# Side-chain chemistry at a nanobody interface with HxpB

The starting design is a 121-residue nanobody directed at the hexitol phosphatase HxpB from a Bacteroidota bacterium. All structures here are computed, and every effect on binding is a prediction drawn from them rather than a measurement.

Target sequence: MLALIKAVIFDMDGVIIDSEPLWERAMVKGFKQFGMPVSAEDCRLTMGRRINEVVDMWVKHHNVTKFTSAEIELAIMDNLIEFIDTEGKAIEGVLDLFEFCKEKDLKIGLATSSSERLMNTVLHKLHLKNDFDSTVSAEHLKYGKPHPEVFLVCAANIGVLPEECMVIEDSVNGAIAAKAARMQLTVVPDPGTKNPEKFVIADHTLPNMAAVLTLFKSLLR

Starting nanobody: QVQLVESGGGLVQAGGSLRLSCAASGRLFRRYFMGWFRQAPGKEREFVAVVSMSLGTTDYAHSVKGRFTISRDNAKNTVYLQMNSLKPEDTAVYYCAVLLLLSPDESKRYWGQGTQVTVSS

Predicted complex (target, then binder):
Amino acid sequence: MLALIKAVIFDMDGVIIDSEPLWERAMVKGFKQFGMPVSAEDCRLTMGRRINEVVDMWVKHHNVTKFTSAEIELAIMDNLIEFIDTEGKAIEGVLDLFEFCKEKDLKIGLATSSSERLMNTVLHKLHLKNDFDSTVSAEHLKYGKPHPEVFLVCAANIGVLPEECMVIEDSVNGAIAAKAARMQLTVVPDPGTKNPEKFVIADHTLPNMAAVLTLFKSLLR
Amino acid sequence: QVQLVESGGGLVQAGGSLRLSCAASGRLFRRYFMGWFRQAPGKEREFVAVVSMSLGTTDYAHSVKGRFTISRDNAKNTVYLQMNSLKPEDTAVYYCAVLLLLSPDESKRYWGQGTQVTVSS
């Protein structure tokens, strides 16, 4: 029998906000601005990682010396913020899931690889700023996903044990991080994810947030 | 073209503070970045801080995080670098830079003349 769930920890990109297409556009546009041939497919290989790590990797890979990683990262972030401000929307069904979690007196956390600025932009756009007991960005953490630190910090801030947490994720790196944190894991895969068998480590793999809500109703009676 | 006017350098004792400023003029586009680089004698020019002039997003070199703050006055096309808790290793010529995003695949950086910052022990 699984431990009694006391908290739900949401990932942000692809779970709260439909941002993965915006990330791809922002990165492709940004790298192209600096003469770097990074494709949308290349960007998908790094889903769930922090943008500074992604940019550093591609700068090294392409042996870029004319521009700093910081400049490239800033261009990508500016593109993304503009896209979120104009096109950002909540993932279908996630707001209903939030309401259910509140009705059941569950603690609600957010744990993201995205920067604090981006996290705050998303929460402002979606009017969710006051809906979390803890929000954690990996920006200032020693490690980012697939390392479990962001989830462990979030659980500690809430005051729950890892085995009392259910994580909702959409990426392989996030799934690895959640299980490494020894948390329960529900995955709603990003539509662009290859090899869905990589989610075999999840306790549940479900097609959408409506299915997650149905699961939670069965688990939490 | 783009012209840059820097000011604020000088001599300061370790632990002290200085504030650099840089005003840009000329042909600026909606999206451009301003920032600071520095070059100590016998060393290569290194990144210090950058800010998006349109959105205000910032980034810093690891060696200055928590001590230096970049800020902008977008209406005057001006950036400031507040340098606190200065160390002798911060001694360098500090260069203001503008990075223009000219087209989908072209960017161009312009440099100021530099201002000397000297931190004595």

Residues are numbered sequentially along each chain, without an antibody numbering scheme. The nanobody lies across the target helix that includes Ala70, Leu74 and Asp78. CDR1 and CDR2 cover this helix, while framework residues Phe37 and Phe47 rest against the target's Thr68 in the preceding loop. CDR3 reaches the target's Lys66, Phe67 and Glu71, together with Gln33 and Phe34 on another helix. Each round mutates the template, the best design so far, and is judged against it.

## The two flanks of the site

Round 1 changes the binder's Leu55 to Phe. The CDR2 leucine lies against the target's Asp78 and Ile81 and hydrogen-bonds through its backbone to Arg117. With this mutation, the binder is predicted to hold the target more firmly. Phenylalanine keeps those contacts and extends to the target's Glu82, which also gains a salt bridge from the binder's Arg31. The larger ring probably covers more of the helix, and the variant becomes the template.

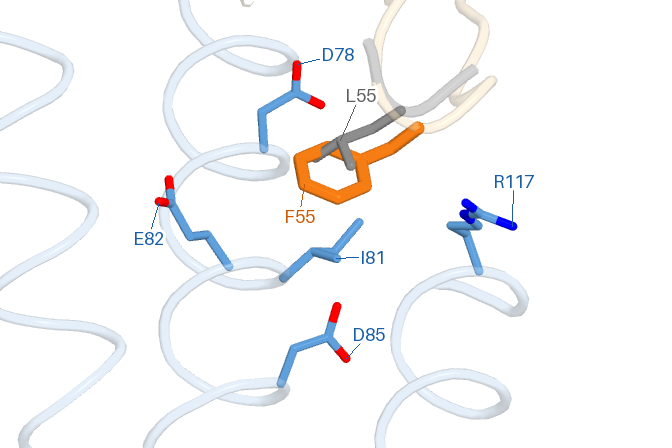
Leu55 to Phe beside the target's Asp78, Ile81, Glu82 and Arg117, with the old side chain gray, the new one orange and target residues blue. The close-ups each come from a single predicted structure, whose polar contacts are dashed; the description keeps to bonds found in a majority of the models.

Round 2 changes Ser107 to Pro in CDR3, where the serine hydrogen-bonds to the backbone of the target's Gln33. Applied to this binder, the mutation is predicted to be beneficial, and it is carried forward. Proline trades that bond for contact with the target's Gln33, Phe34 and Phe67. Nearby, the binder's Glu106 gains a salt bridge to the target's Lys66, while its Asp105 leaves the target's Lys32. A nonpolar ring plausibly suits this aromatic patch and may also stiffen the loop.

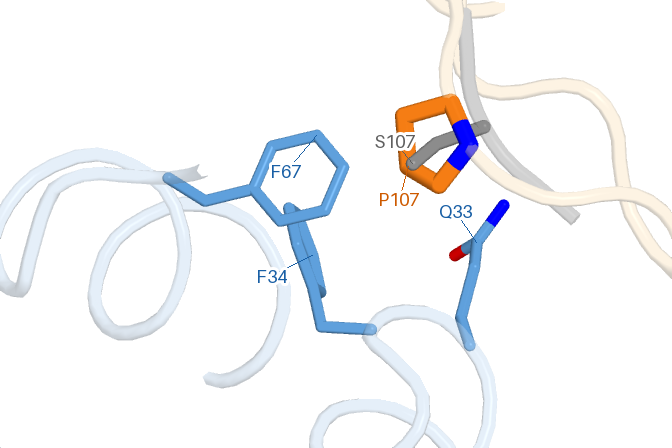
Ser107 to Pro with the target's Gln33, Phe34 and Phe67.

## The helix face and the CDR3 edge

Round 3 changes Val50 to Leu, at a CDR2 position touching the target's Ala70 and Leu74. The variant's predicted affinity is maintained, and the template stands. Leucine additionally reaches the target's Glu71, but the binder's Phe47 loses contact with the target's Thr68, so gain and loss may cancel.

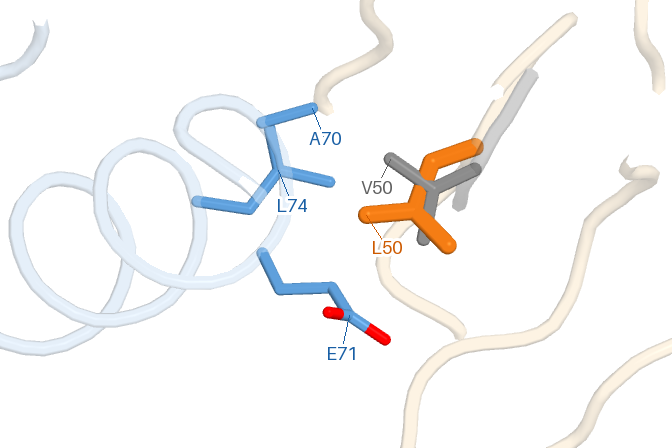
Val50 to Leu with the target's Ala70, Glu71 and Leu74.

Round 4 changes Arg109 to Tyr. This CDR3 arginine hydrogen-bonds to the backbone of the target's Lys66 and forms a salt bridge with Glu71. In the model, the mutant looks like a large step backward and is discarded. It has no reliable placement on the target, so new contacts cannot be described. A neutral ring cannot replace the charge pair, which is a likely cause.

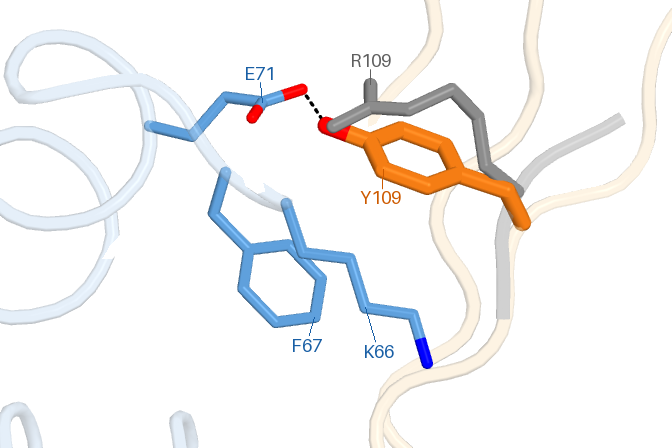
Arg109 to Tyr with the target's Lys66, Phe67 and Glu71.

Round 5 changes both Leu102 to Asn and Ser103 to Pro, CDR3 residues that only graze the target's Gln33. With the pair, the binder is expected to hold the target about as firmly, and neither is kept. Pro103 settles against that glutamine while Asn102 stays peripheral, apparently adding too little to matter.

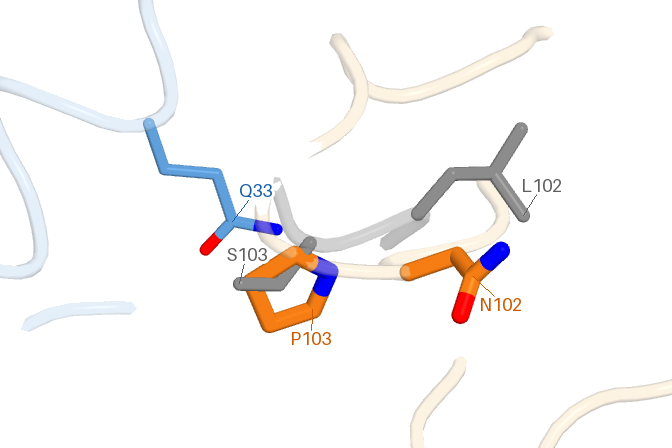
Leu102 to Asn and Ser103 to Pro near the target's Gln33.

Round 6 changes the binder's Arg109 to Phe, again replacing the partner of the target's Glu71 and Lys66 backbone. The mutation is predicted to be severely detrimental and is dropped. The bound arrangement is again uncertain. Since tyrosine and phenylalanine fare alike, the common problem is probably the loss of arginine's charge and reach, though ring bulk may contribute.

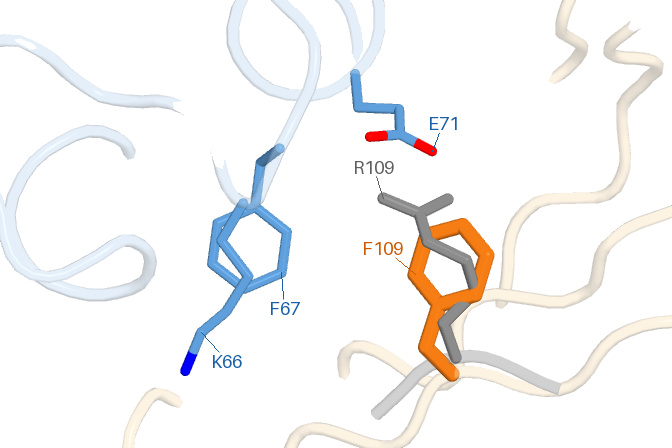
Arg109 to Phe, laid onto the earlier design's pose, with the target's Lys66, Phe67 and Glu71.

## The acidic residues around the target's Leu74

Round 7 changes Ser52 to Phe in CDR2, where the serine hydrogen-bonds to the target's Asp78. The variant's computed affinity falls sharply, and serine stays. The ring touches the aspartate but cannot donate a hydrogen bond. The binder's Val50 also loses the target's Ala70 and Leu74, and its Phe55 loses Ile81. New contacts, including a salt bridge from the binder's Arg31 to Asp78, do not compensate. The bulk seems to lever neighboring residues off the helix.

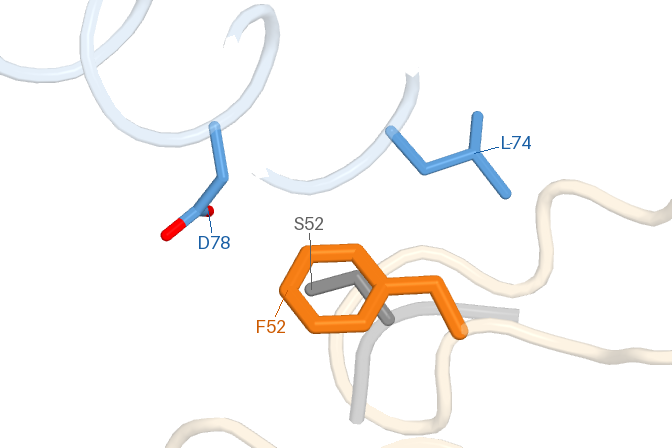
Ser52 to Phe with the target's Leu74 and Asp78.

Round 8 changes Phe33 to Leu in CDR1 and Asp59 to Arg in CDR2. The phenylalanine contacts the target's Glu71, Leu74 and Ala75, while the aspartate touches Ala70 and lies near the like-charged Glu73. The double mutant looks like an improvement in the model and becomes the template.

Arg59 lies along the target's Ala70, Glu73 and Leu74 and forms salt bridges with Glu73 and Glu139. Leu33 keeps the target's Glu71 and Leu74, leaving Ala75 to the binder's Leu101. The binder's Thr57 exchanges a hydrogen bond to the target's Asp78 for contact with Leu74. Turning repulsion into attraction is a plausible explanation, but this round cannot divide the credit between the mutations.

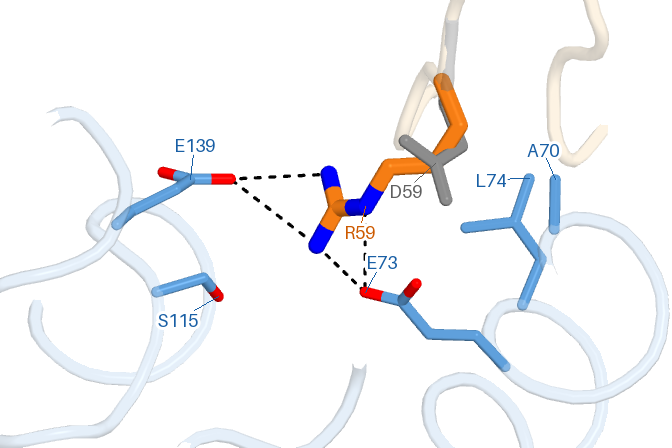
Asp59 to Arg with the target's Ala70, Glu73, Leu74 and Glu139.

Round 9 changes Val51 to Asn, at a CDR2 position only marginally in contact with the target's Leu74. With asparagine, the binder is predicted to hold the target about as firmly, so the template is unchanged. The new residue is equally remote, which probably explains the indifference, although the binder's Thr57 shifts from the target's Leu74 to Arg117.

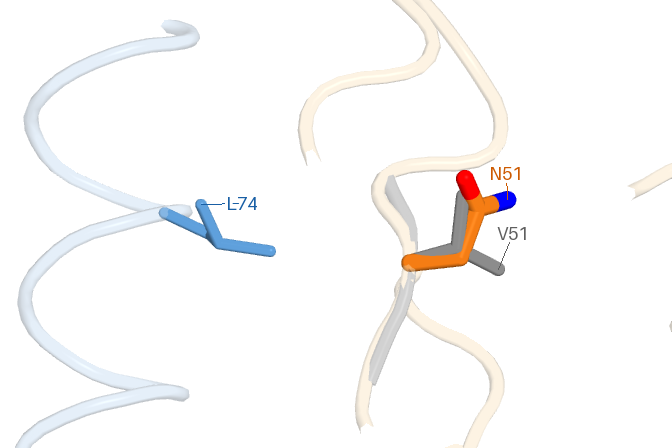
Val51 to Asn near the target's Leu74.

## CDR3 near the target's Gln33

Round 10 changes the binder's Leu102 to Ile, where the leucine just brushes the target's Gln33. The mutation is predicted to be neutral for binding and is not retained. Isoleucine makes the same faint contact, and the binder's Glu106 lies closer against the target's Lys66. Together with round 5, this suggests that position 102 contributes little.

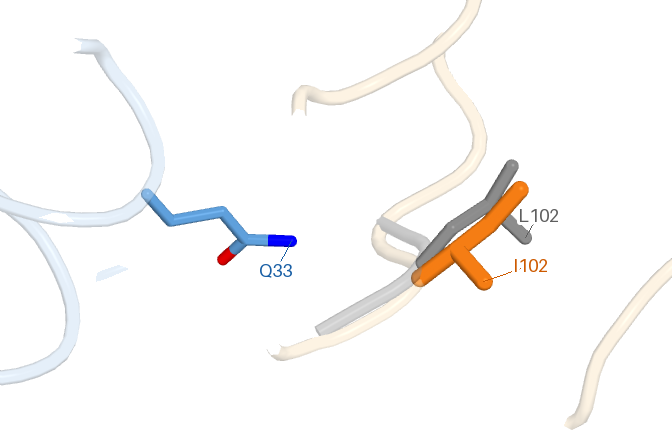
Leu102 to Ile near the target's Gln33.

Round 11 changes Leu101 to His, at a CDR3 position resting on the target's Ala75. The variant's modeled affinity is essentially maintained, and leucine remains. Histidine keeps Ala75 and hydrogen-bonds to the target's Asp78, while the backbones of binder residues 101 and 103 bond to the target's Gln33. These additions bring no evident gain, perhaps because polar groups must give up water to form them.

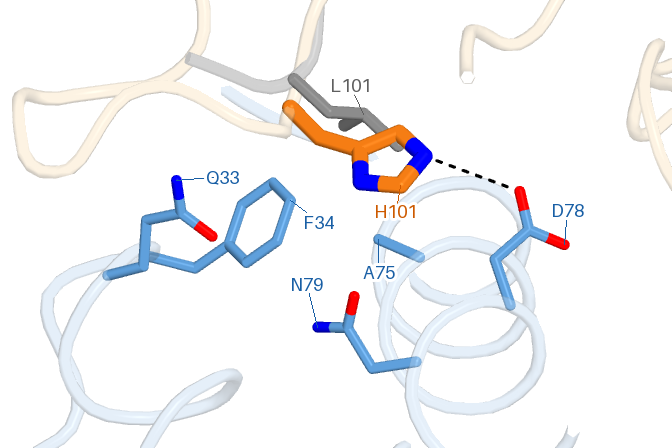
Leu101 to His with the target's Gln33, Ala75 and Asp78.

## Contacts along the central helix

Round 12 changes the binder's Leu33 to Met and Arg109 to Trp. The leucine touches the target's Glu71 and Leu74, and the arginine engages Glu71 and the Lys66 backbone. This mutant looks like a major step backward in the prediction and is set aside. Its position on the target cannot be established with confidence. Rounds 4 and 6 make the arginine's loss the likelier cause, leaving methionine's own effect unknown.

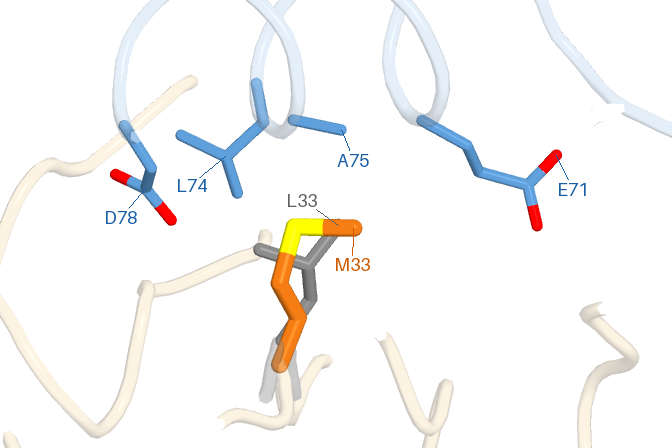
Leu33 to Met with the target's Glu71, Leu74, Ala75 and Asp78.

Round 13 changes the binder's Arg59 to Phe. The arginine covers the target's Ala70, Glu73 and Leu74 and pairs with Glu73 and Glu139. With phenylalanine, the binder is predicted to hold the target less firmly, so arginine stays. The ring touches the same helix residues but forms no salt bridges. This suggests that positive charge matters here beyond surface coverage.

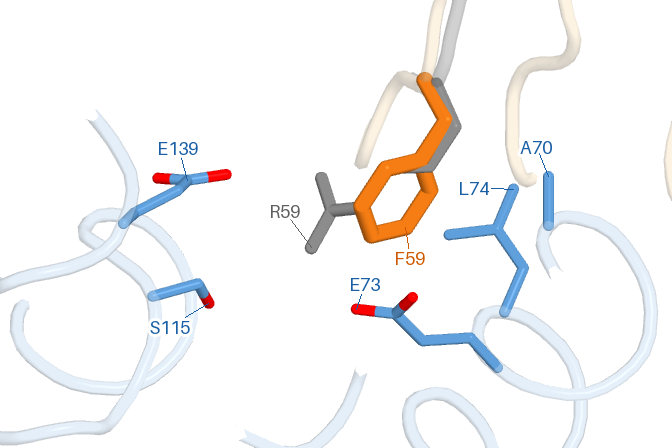
Arg59 to Phe with the target's Ala70, Glu73, Leu74 and Glu139.

Round 14 changes the binder's Thr57 to Trp and Arg109 to Ile. The threonine sits against the target's Leu74, and the arginine bonds to Glu71 and the Lys66 backbone. The combination is predicted to be strongly detrimental and is not adopted. No dependable complex emerges. Tryptophan may crowd the interface, but losing the arginine could suffice, since every variant lacking it fares similarly.

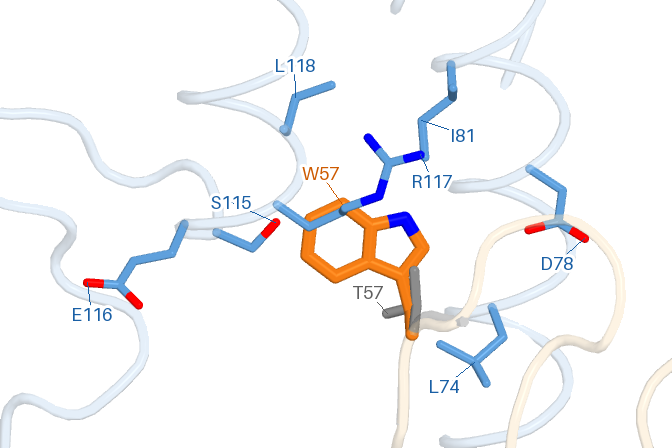
Thr57 to Trp, laid onto the earlier design's pose, with the target's Leu74, Asp78, Ile81 and Arg117.

Round 15 changes Thr57 to Gly, removing the CDR2 side chain that meets the target's Leu74. The variant's predicted affinity is about the same, and the template stands. Glycine only skims the target's Leu74 and Arg117, implying that the threonine carries little of the interaction.

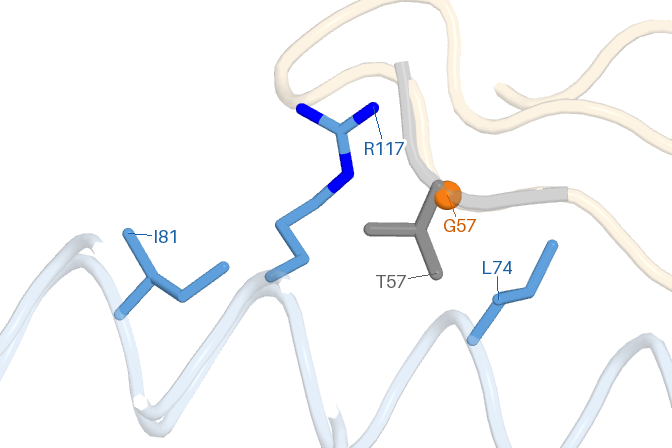
Thr57 to Gly with the target's Leu74, Ile81 and Arg117.

Round 16 changes Thr57 to Ile, at the same binder position against the target's Leu74. In the model, the mutant looks about even with the template and is not kept. Isoleucine touches the target's Met77 and Ile81 as well as Leu74. The contacts do not explain why this hydrophobic addition brings no benefit.

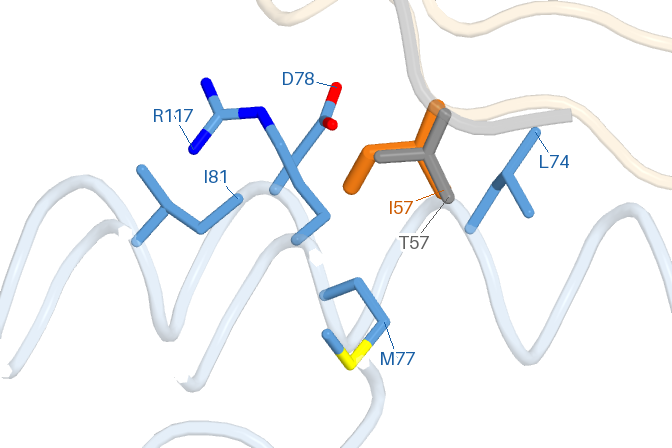
Thr57 to Ile with the target's Leu74, Met77 and Ile81.

## What the target asks of a binder

The best design is the template from round 8, carrying Phe33 to Leu, Leu55 to Phe, Asp59 to Arg and Ser107 to Pro. It is predicted to bind far better than the starting nanobody, with a confidently modeled interface.

Final nanobody: QVQLVESGGGLVQAGGSLRLSCAASGRLFRRYLMGWFRQAPGKEREFVAVVSMSFGTTRYAHSVKGRFTISRDNAKNTVYLQMNSLKPEDTAVYYCAVLLLLSPDEPKRYWGQGTQVTVSS

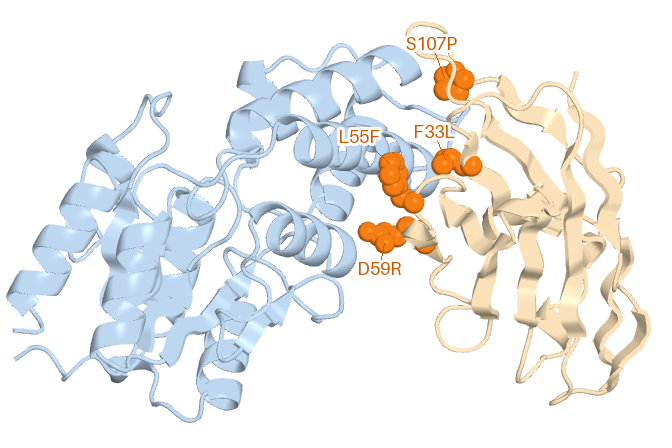
The final complex, with the target pale blue, the binder pale orange and side chains that differ from the start as orange spheres.

The predictions favor positive charge facing the target's acidic residues. Binder position 109 is the most sensitive, with arginine engaging the target's Glu71 and Lys66 backbone. At position 59, arginine pairs with the target's Glu73 and Glu139. The binder's Arg30, Arg31 and Glu106 add salt bridges whose individual value is untested.

Nonpolar contacts are favored at binder position 55, where phenylalanine covers the target's Ile81 and its neighbors, and at 107, where proline meets the target's Phe34 and Phe67. Medium-sized aliphatic residues at binder positions 33 and 50 fit against the target's Leu74. Position 52 appears to need a small hydrogen-bond donor for the target's Asp78.

Binder positions 51, 57 and 101 to 103 tolerate some variation without predicted gain, even when contacts are added. The predictions argue against bulk at 52, an acidic or aromatic residue at 59 and, above all, an aromatic or hydrophobic replacement for Arg109.